Scientist: What surface of the bacterial immunity protein Imm1 does this antibody Fv cover?

The target sequence is: MVHMSAPDDKFREVWVEAPEGQSLCALINGDVGWLMYLRESGDAGFSSRNPDYDGDPKATVEYCLSNGQRDEYPRLWALPVSTVERAVEFFRAKHAPPPFITWHNDSGDGTNIPPMD

The starting design is: VH: EVQLVESGGGLVQPGRSLRLSCTASGFSSEYDFMDWVRQAPGKGLEWVAEIFLGTKKIHTEYAESVKGRFTISRDDSKSIVYLQMNSLRTEDTALYYCTRQEYRAAGGKAYLGIFVWGKGTTVTVSS VL: DIQMTQSPSSVSASVGDRVTITCRASQSIGKDLNWYQQKPGKAPKLLIYKVSFLDSGVPSRFSGSGSGTDFTLTISSLQPEDFASYFCQQTNGAYLTFGGGTKVEME

Modelled complex:
């Protein structure tokens, strides 16, 4: 007999590291997720935004990391999980920040993600 | 470093209108909130209005005491925020602060706070 | 909307005193509460965010606690520069409401 209080598949943390040093992280809670792109180890990096979001700009989403840590971020940053999964696959293939994602510069250094050619 | 400068305050009669402006310098983010907060002489702080431009849809919110009379907006360059104040009342008399509210992170949590305050512009509504 | 009730409205205190200021929300706001300090003739300054986190440069004699509806700001040993007004603010709802303020004045 198996007793399950909650399935782990609602929450996912996905890391992809490119051999060149950049990495992408996806946090997923069910049908939404959030992305972080790091140019190198220790980078403050870039995080995804959702300009199509039209709900409460102050709502939040909880994520559960692989180590059990609970994080809470704005719902207005959350993307559809299908978009998050597309972004992960793009990064696996191209080792570049997905150009269909709106990126926010978390480092404050004024750099932008280059547009796709 | 962000700095905010308000202008447009003055003495007006009840029922008239004023438009306040807030000019930001050093401003680098279009994904945060801009708020007007007022303080009547010798009184506490009162939030008035908010504009958020972090999505394609512009989100605005108003305190109940000003709803229908005040309109917050932003110019096309996104460096100026306005507060259009119509049908002014004596209870609208206050020092009006322009503020920037930001999400920041600590310990795996995002949180909102007002990290930048202007010096304020005085509005006096009197017969 | 969420109303914030702050007490006391004023307190007379001396340097070295422990000062406690309370704030109560009309409904649960979790930990979505900030504290601001305002000195006479100046704009307010963020002091504490998310109940208990000190903003950069804020001395460790300031601390905050609470969750849900009841919140406290404590100054463990009052210093001369701490004579000011203090305001709580909730960030849980669409409206950003402030408490009525507490003026800390020299006895």
């Amino acid at each position: 007999m198996v007793h399950m209080s909650a399935p782990d598949d609602k929450f996912r943390e996905v890391w992809v590291e490119a051999p060149e040093g950049q990495s992408l992280c996806a946090l997923i809670n069910g049908d939404v997720g959030w992305l972080m792109y790091l140019r190198e180890s220790g980078d403050a990096g870039f995080s995804s935004r959702n300009p199509d979001y039209d709900g409460d700009p102050k709502a939040t989403v909880e994520y559960c990391l692989s180590n059990g840590q609970r994080d809470e971020y704005p719902r207005l940053w959350a993307l559809p999980v299908s978009t998050v999964e597309r972004a992960v696959e793009f990064f696996r293939a191209k080792h570049a920040p997905p150009p269909f994602i709106t990126w926010h510069n978390d480092s404050g250094d004024g750099t932008n993600i280059p547009p796709m050619d | 470093e962000v700095q905010l400068v308000e202008s447009g305050g003055g003495l007006v009669q009840p029922g008239r209108s004023l438009r306040l402006s807030c000019t930001a310098s050093g401003f680098s983010s279009e994904y945060d909130f801009m708020d007007w907060v007022r303080q009547a002489p010798g009184k506490g702080l009162e939030w008035v209005a908010e504009i958020f431009l972090g999505t394609k849809k512009i989100h605005t919110e108003y305190a109940e005491s000003v709803k229908g009379r005040f309109t917050i907006s932003r110019d096309d360059s996104k460096s100026i925020v306005y507060l259009q104040m119509n049908s002014l009342r004596t209870e609208d008399t206050a020092l009006y602060y322009c503020t920037r509210q930001e999400y920041r992170a600590a310990g795996g949590k995002a949180y909102l706070g007002i990290f930048v305050w202007g010096k304020g512009t005085t509005v006096t509504v009197s017969s | 909307d969420i109303q914030m009730t702050q007490s006391p409205s004023s307190v007379s205190a001396s340097v070295g005193d422990r000062v406690t200021i309370t704030c109560r929300a009309s409904q649960s706001i979790g930990k979505d509460l900030n504290w601001y300090q305002q000195k006479p003739g100046k704009a307010p300054k963020l002091l504490i965010y998310k109940v208990s986190f000190l903003d950069s440069g804020v001395p460790s004699r300031f601390s905050g606690s609470g969750s849900g509806t009841d919140f406290t700001l404590t100054i463990s040993s009052l210093q001369p520069e701490d004579f000011a007004s203090y305001f709580c603010q909730q960030t849980n709802g669409a409206y950003l409401t402030f408490g009525g303020g507490t003026k800390v004045e020299m006895e």

Colleague: It covers an Imm1 loop carrying P57 and K58, a strand from E72 to P74, and helical L76 and W77. Every structure and binding outcome here is computed rather than measured. Binder residues are marked HC for heavy chain or LC for light chain and numbered sequentially along each; unmarked residues belong to the target.

Scientist: We begin with A to R at HC position 106, in CDR-H3, where alanine has no steady target contact. What happens?

Colleague: It scores level with the start, which remains the running best. Arginine finds no lasting partner either.

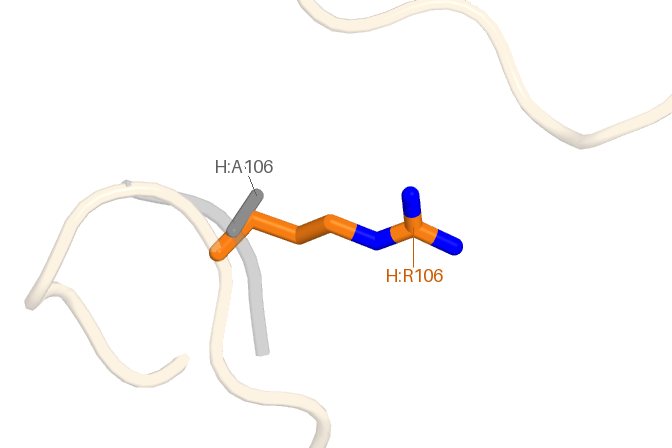
A to R at HC position 106, with no target residue near enough to draw; close-ups show old side chains gray, new ones orange and target residues blue. Throughout, dashed lines are the polar contacts of just the one model drawn; the description keeps to bonds found in a majority of the models.

Scientist: HC E50, in CDR-H2, forms a salt bridge with K58. What about E to K at position 50?

Colleague: That is a large predicted loss, and it is discarded. The binder cannot be placed reliably, probably because a positive charge now faces the target's lysine.

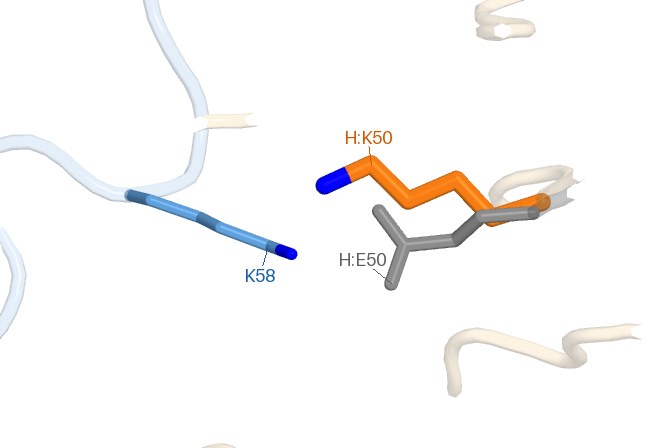
E to K at HC position 50, laid onto the earlier pose beside target K58.

Scientist: HC L112, in CDR-H3, rests against K58. How does L to Y at position 112 fare?

Colleague: It scores far below the running best, so leucine stays. No dependable binding arrangement emerges; the larger, rigid ring may not fit beside K58.

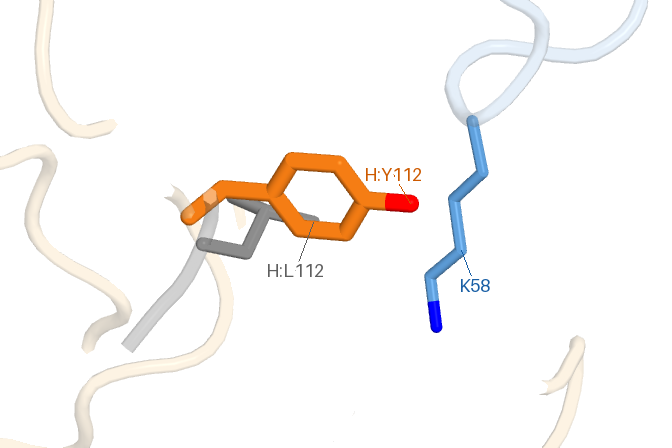
L to Y at HC position 112, with target K58.

Scientist: In CDR-H1, HC Y31 lies against T102. What does Y to G at position 31 do?

Colleague: Predicted binding hardly changes, and tyrosine is retained. Glycine makes no steady contact, suggesting that the packing against T102 contributes little.

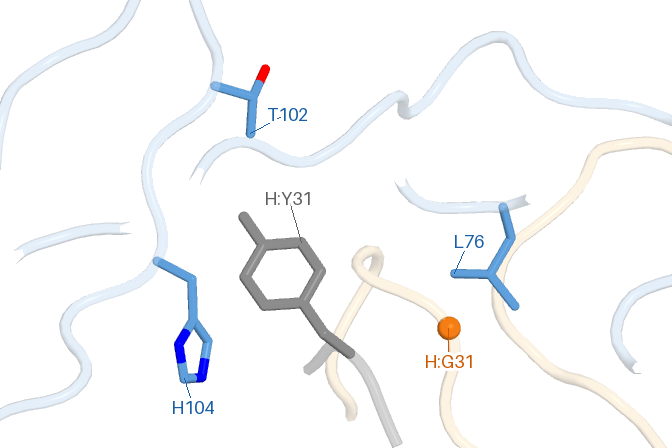
Y to G at HC position 31, with target L76, T102 and H104.

Scientist: And K to N at HC position 57, where the CDR-H2 lysine touches D54?

Colleague: It scores about the same and is not adopted. Asparagine still touches D54 and adds a hydrogen bond to the G55 backbone. However, the bonds from HC K56 to the P51 backbone and HC Y103 to the P57 backbone disappear, so the changes may cancel.

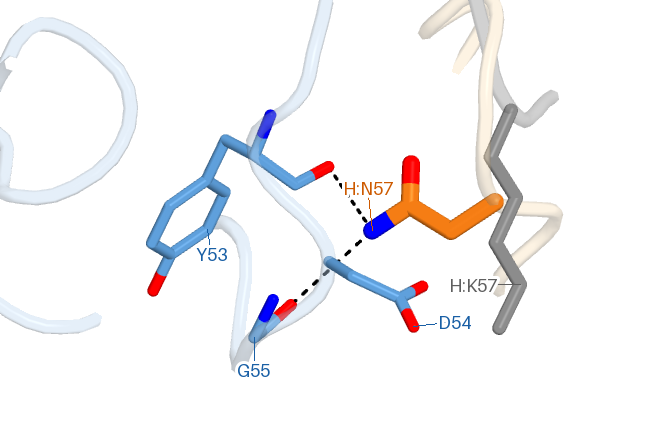
K to N at HC position 57, with target Y53, D54 and G55.

Scientist: Back at the salt bridge between HC E50 and K58, what comes of E to G at position 50?

Colleague: This design is expected to be a weaker binder, so glutamate stays. Its placement is uncertain. Glycine presumably gives up the charge pairing without offering any packing in return.

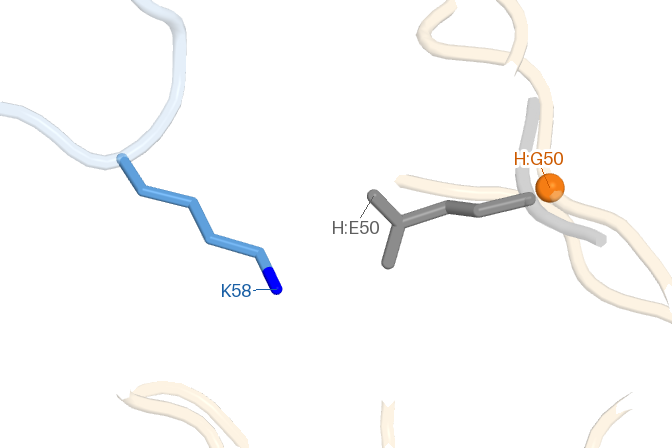
E to G at HC position 50, with target K58.

Scientist: HC F33, in CDR-H1, sits against P57 and K58. What about F to E at position 33?

Colleague: That is a predicted loss and is set aside. The model settles on no clear complex. An acid could in principle pair with K58, but apparently cannot replace the ring's nonpolar contact with proline and the lysine's carbon chain.

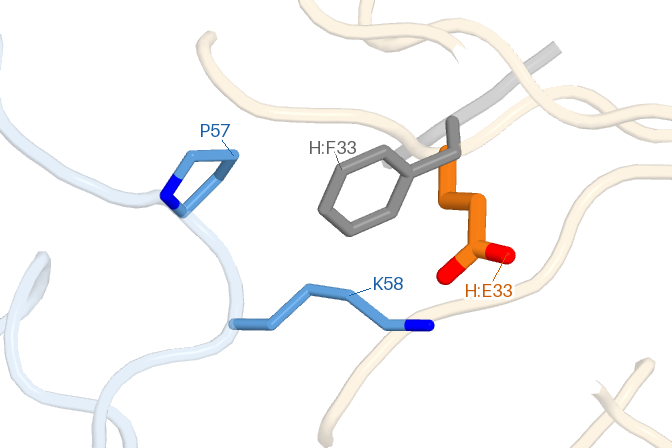
F to E at HC position 33, with target P57 and K58.

Scientist: What if that ring beside P57 and K58 becomes aspartate, F to D at HC position 33?

Colleague: The predicted loss is large, and the edit is dropped. There is no trustworthy placement to inspect. Aspartate is shorter than glutamate, so it may fill even less space while bringing charge into a spot that suits a ring.

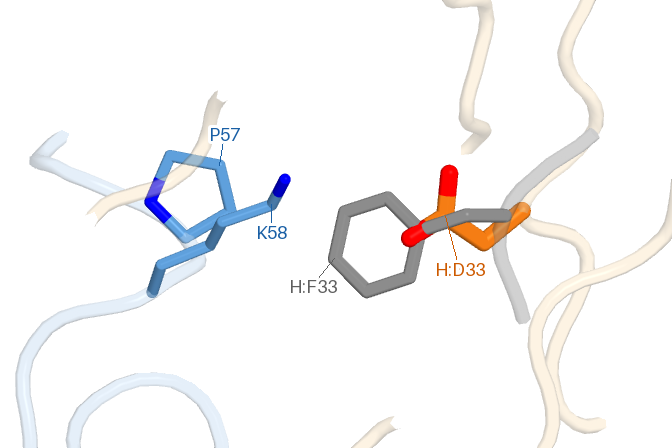
F to D at HC position 33, laid onto the earlier pose beside target P57 and K58.

Scientist: And F to M at HC position 33, starting from those same contacts?

Colleague: It scores below the running best, so phenylalanine remains. Methionine holds no steady contact, and HC L112 loses K58, although HC F52 picks it up. Being nonpolar seems insufficient here; the flat ring's shape probably matters.

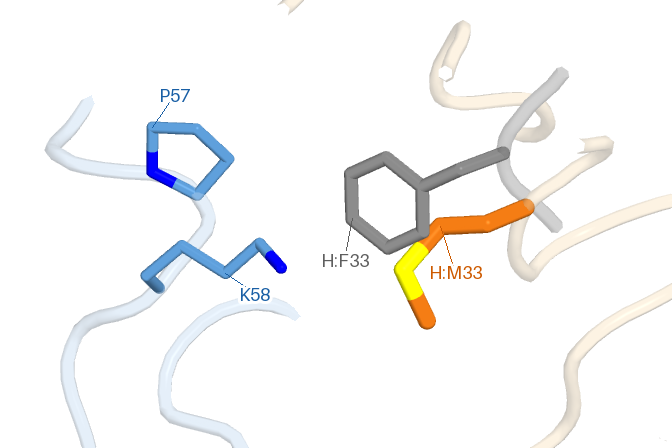
F to M at HC position 33, with target P57 and K58.

Scientist: LC D32, in CDR-L1, has no stable partner on the target. How does D to R at position 32 turn out?

Colleague: It is a predicted gain and becomes the running best. Arginine forms a salt bridge with E72, and the binder shifts. HC A105 meets W77, the HC G108 backbone trades its hydrogen bond with E72 for one with Y73, and the bonds to the P51 and P57 backbones go. Replacing an acid with a long, positive side chain near E72 is the likely benefit.

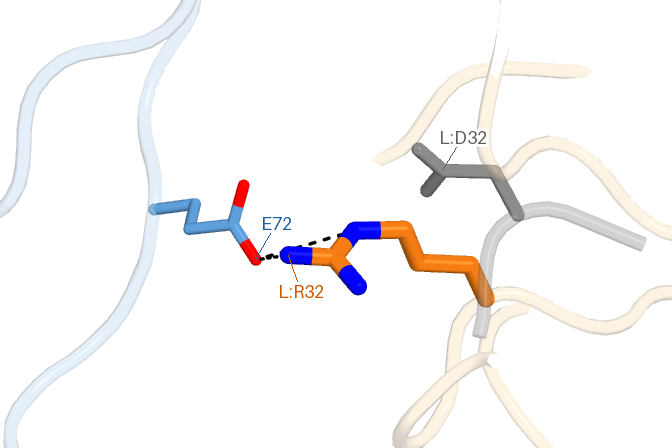
D to R at LC position 32, with target E72.

Scientist: HC Y103, in CDR-H3, now nestles against P74, L76 and W77. What follows from Y to F at position 103?

Colleague: The result is expected to be a weaker binder, so tyrosine stays. Phenylalanine touches the same residues, and the hydrogen bond to P57 is already absent from the running best. The hydroxyl appears useful, but the contacts do not explain why.

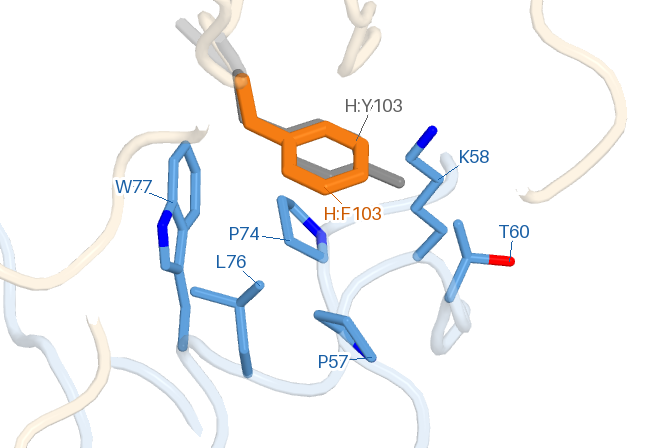
Y to F at HC position 103, with target P57, K58, T60, P74, L76 and W77.

Scientist: LC K50, in CDR-L2, only grazes D71 and E72. What about K to H at position 50?

Colleague: This step is a predicted tie, and lysine is kept. Histidine has no lasting contact. Nearby, CDR-H3 regains backbone bonds with E72 while losing the one to Y73, perhaps an even exchange.

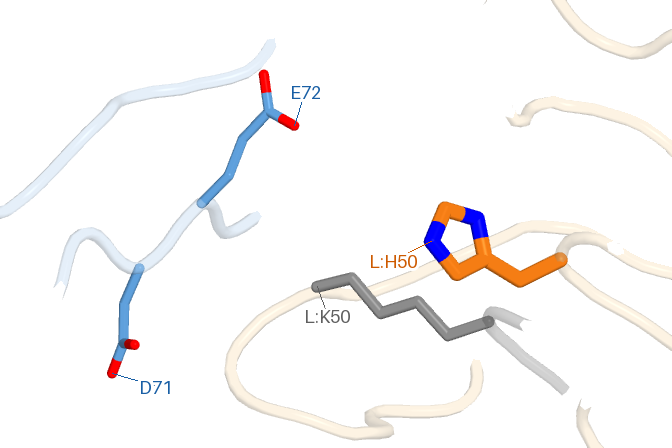
K to H at LC position 50, with target D71 and E72.

Scientist: HC A106 still has no steady contact. What does A to R at position 106 do in the present design?

Colleague: It scores above the running best and is carried forward. Arginine still has no stable partner, so direct contacts offer no explanation. Longer-range attraction to the acidic target in the shifted pose is one possibility. An edit that is neutral in one design can matter in another.

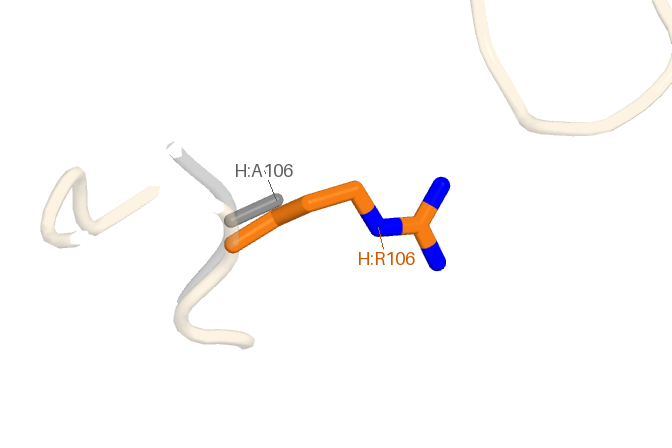
A to R at HC position 106, with no target residue close enough to show.

Scientist: HC G108, in CDR-H3, hydrogen-bonds to Y73 through its backbone. How about G to L at position 108?

Colleague: This is expected to be a much stronger binder, and it becomes the running best. Leucine keeps that bond and packs against C25, L27, W34, M36 and L65 on the target's strands. Covering this hydrophobic patch, which glycine cannot reach, probably drives the gain by shielding it from water. Elsewhere, HC Q101 gains a hydrogen bond to K58 as HC L112 loses contact with it.

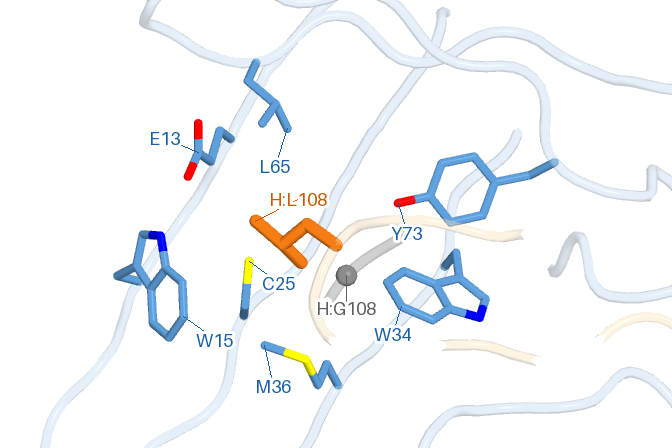
G to L at HC position 108, with target residues including C25, W34, M36, L65 and Y73.

Scientist: HC E50 still pairs with K58. What is the result of E to W at position 50?

Colleague: It scores about even with the running best, which keeps glutamate. Tryptophan lies against P57 and K58, and HC H59 gains a hydrogen bond to the G55 backbone. In this design, at least, broad packing seems able to stand in for the salt bridge.

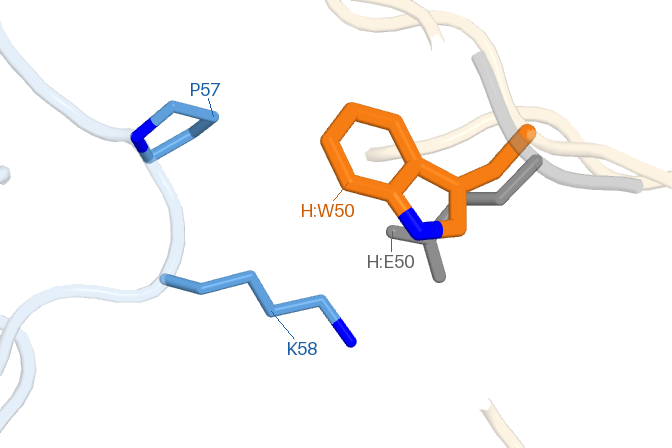
E to W at HC position 50, with target P57 and K58.

Scientist: LC L96, in CDR-L3, just brushes K58. What about L to I at position 96?

Colleague: No real change is predicted, and leucine stays. Isoleucine makes no steady contact, and the bond from HC Q101 to K58 is lost, suggesting that neither interaction is decisive.

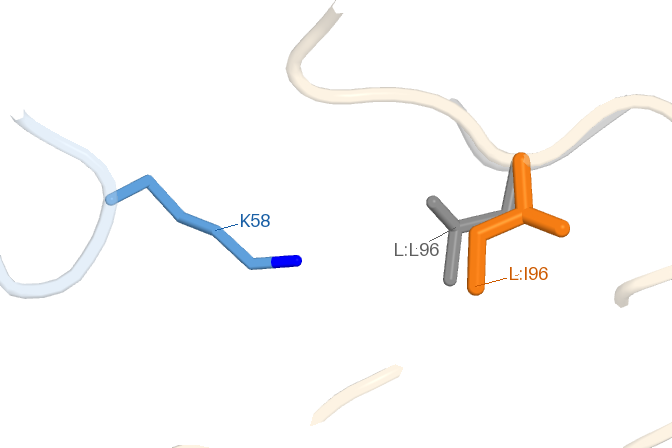
L to I at LC position 96, with target K58.

Scientist: HC L108 covers the hydrophobic patch and bonds to Y73. How does L to R at position 108 compare?

Colleague: The two score alike, so leucine remains. Arginine keeps the Y73 bond, packs against E13, W15, C25, M36 and L65, and forms a salt bridge with E13. Its carbon chain plausibly does part of leucine's job, while the new contacts offset losing L27 and W34.

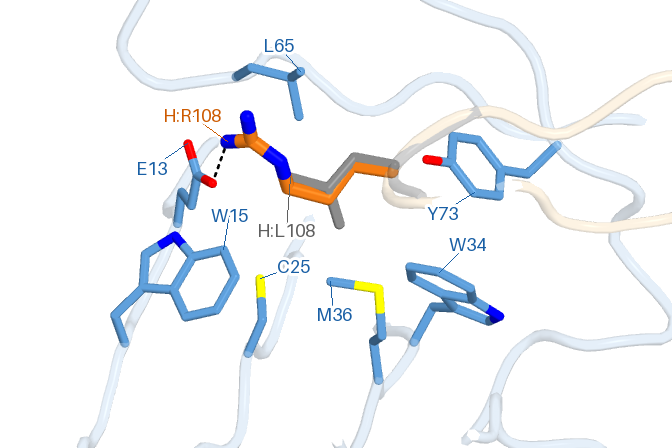
L to R at HC position 108, with target E13, W15, C25, W34, M36, L65 and Y73.

Scientist: Which design is best overall?

Colleague: It combines D to R at LC position 32, A to R at HC position 106 and G to L at HC position 108. It scores far above the start, and its interface is predicted with confidence.

Its sequence is: VH: EVQLVESGGGLVQPGRSLRLSCTASGFSSEYDFMDWVRQAPGKGLEWVAEIFLGTKKIHTEYAESVKGRFTISRDDSKSIVYLQMNSLRTEDTALYYCTRQEYRARGLKAYLGIFVWGKGTTVTVSS VL: DIQMTQSPSSVSASVGDRVTITCRASQSIGKRLNWYQQKPGKAPKLLIYKVSFLDSGVPSRFSGSGSGTDFTLTISSLQPEDFASYFCQQTNGAYLTFGGGTKVEME

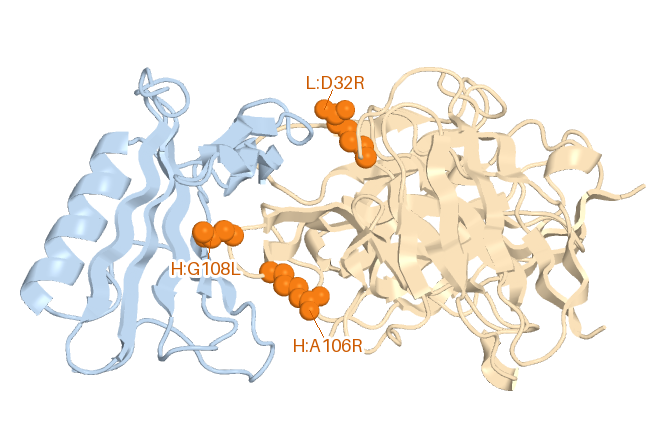
The whole final complex, with the target pale blue, the binder pale orange and side chains that differ from the start as orange spheres.

Scientist: So what does this target want from a binder?

Colleague: The predictions favor a side chain at HC position 108 that reaches the patch around C25, M36 and L65, with leucine and arginine both serving. They favor positive charge facing the acidic strand, where LC R32 pairs with E72 and LC K50 with D71, although the lysine appears replaceable. They also prefer tyrosine over phenylalanine at HC position 103, against P74 and W77, and arginine at HC position 106 once LC R32 is present, both for unclear reasons.

Around P57 and K58, they favor phenylalanine at HC position 33 and a residue at HC position 50 that engages K58, through glutamate's charge or tryptophan's packing. They argue against acids or methionine at HC position 33, lysine or glycine at HC position 50, and tyrosine at HC position 112.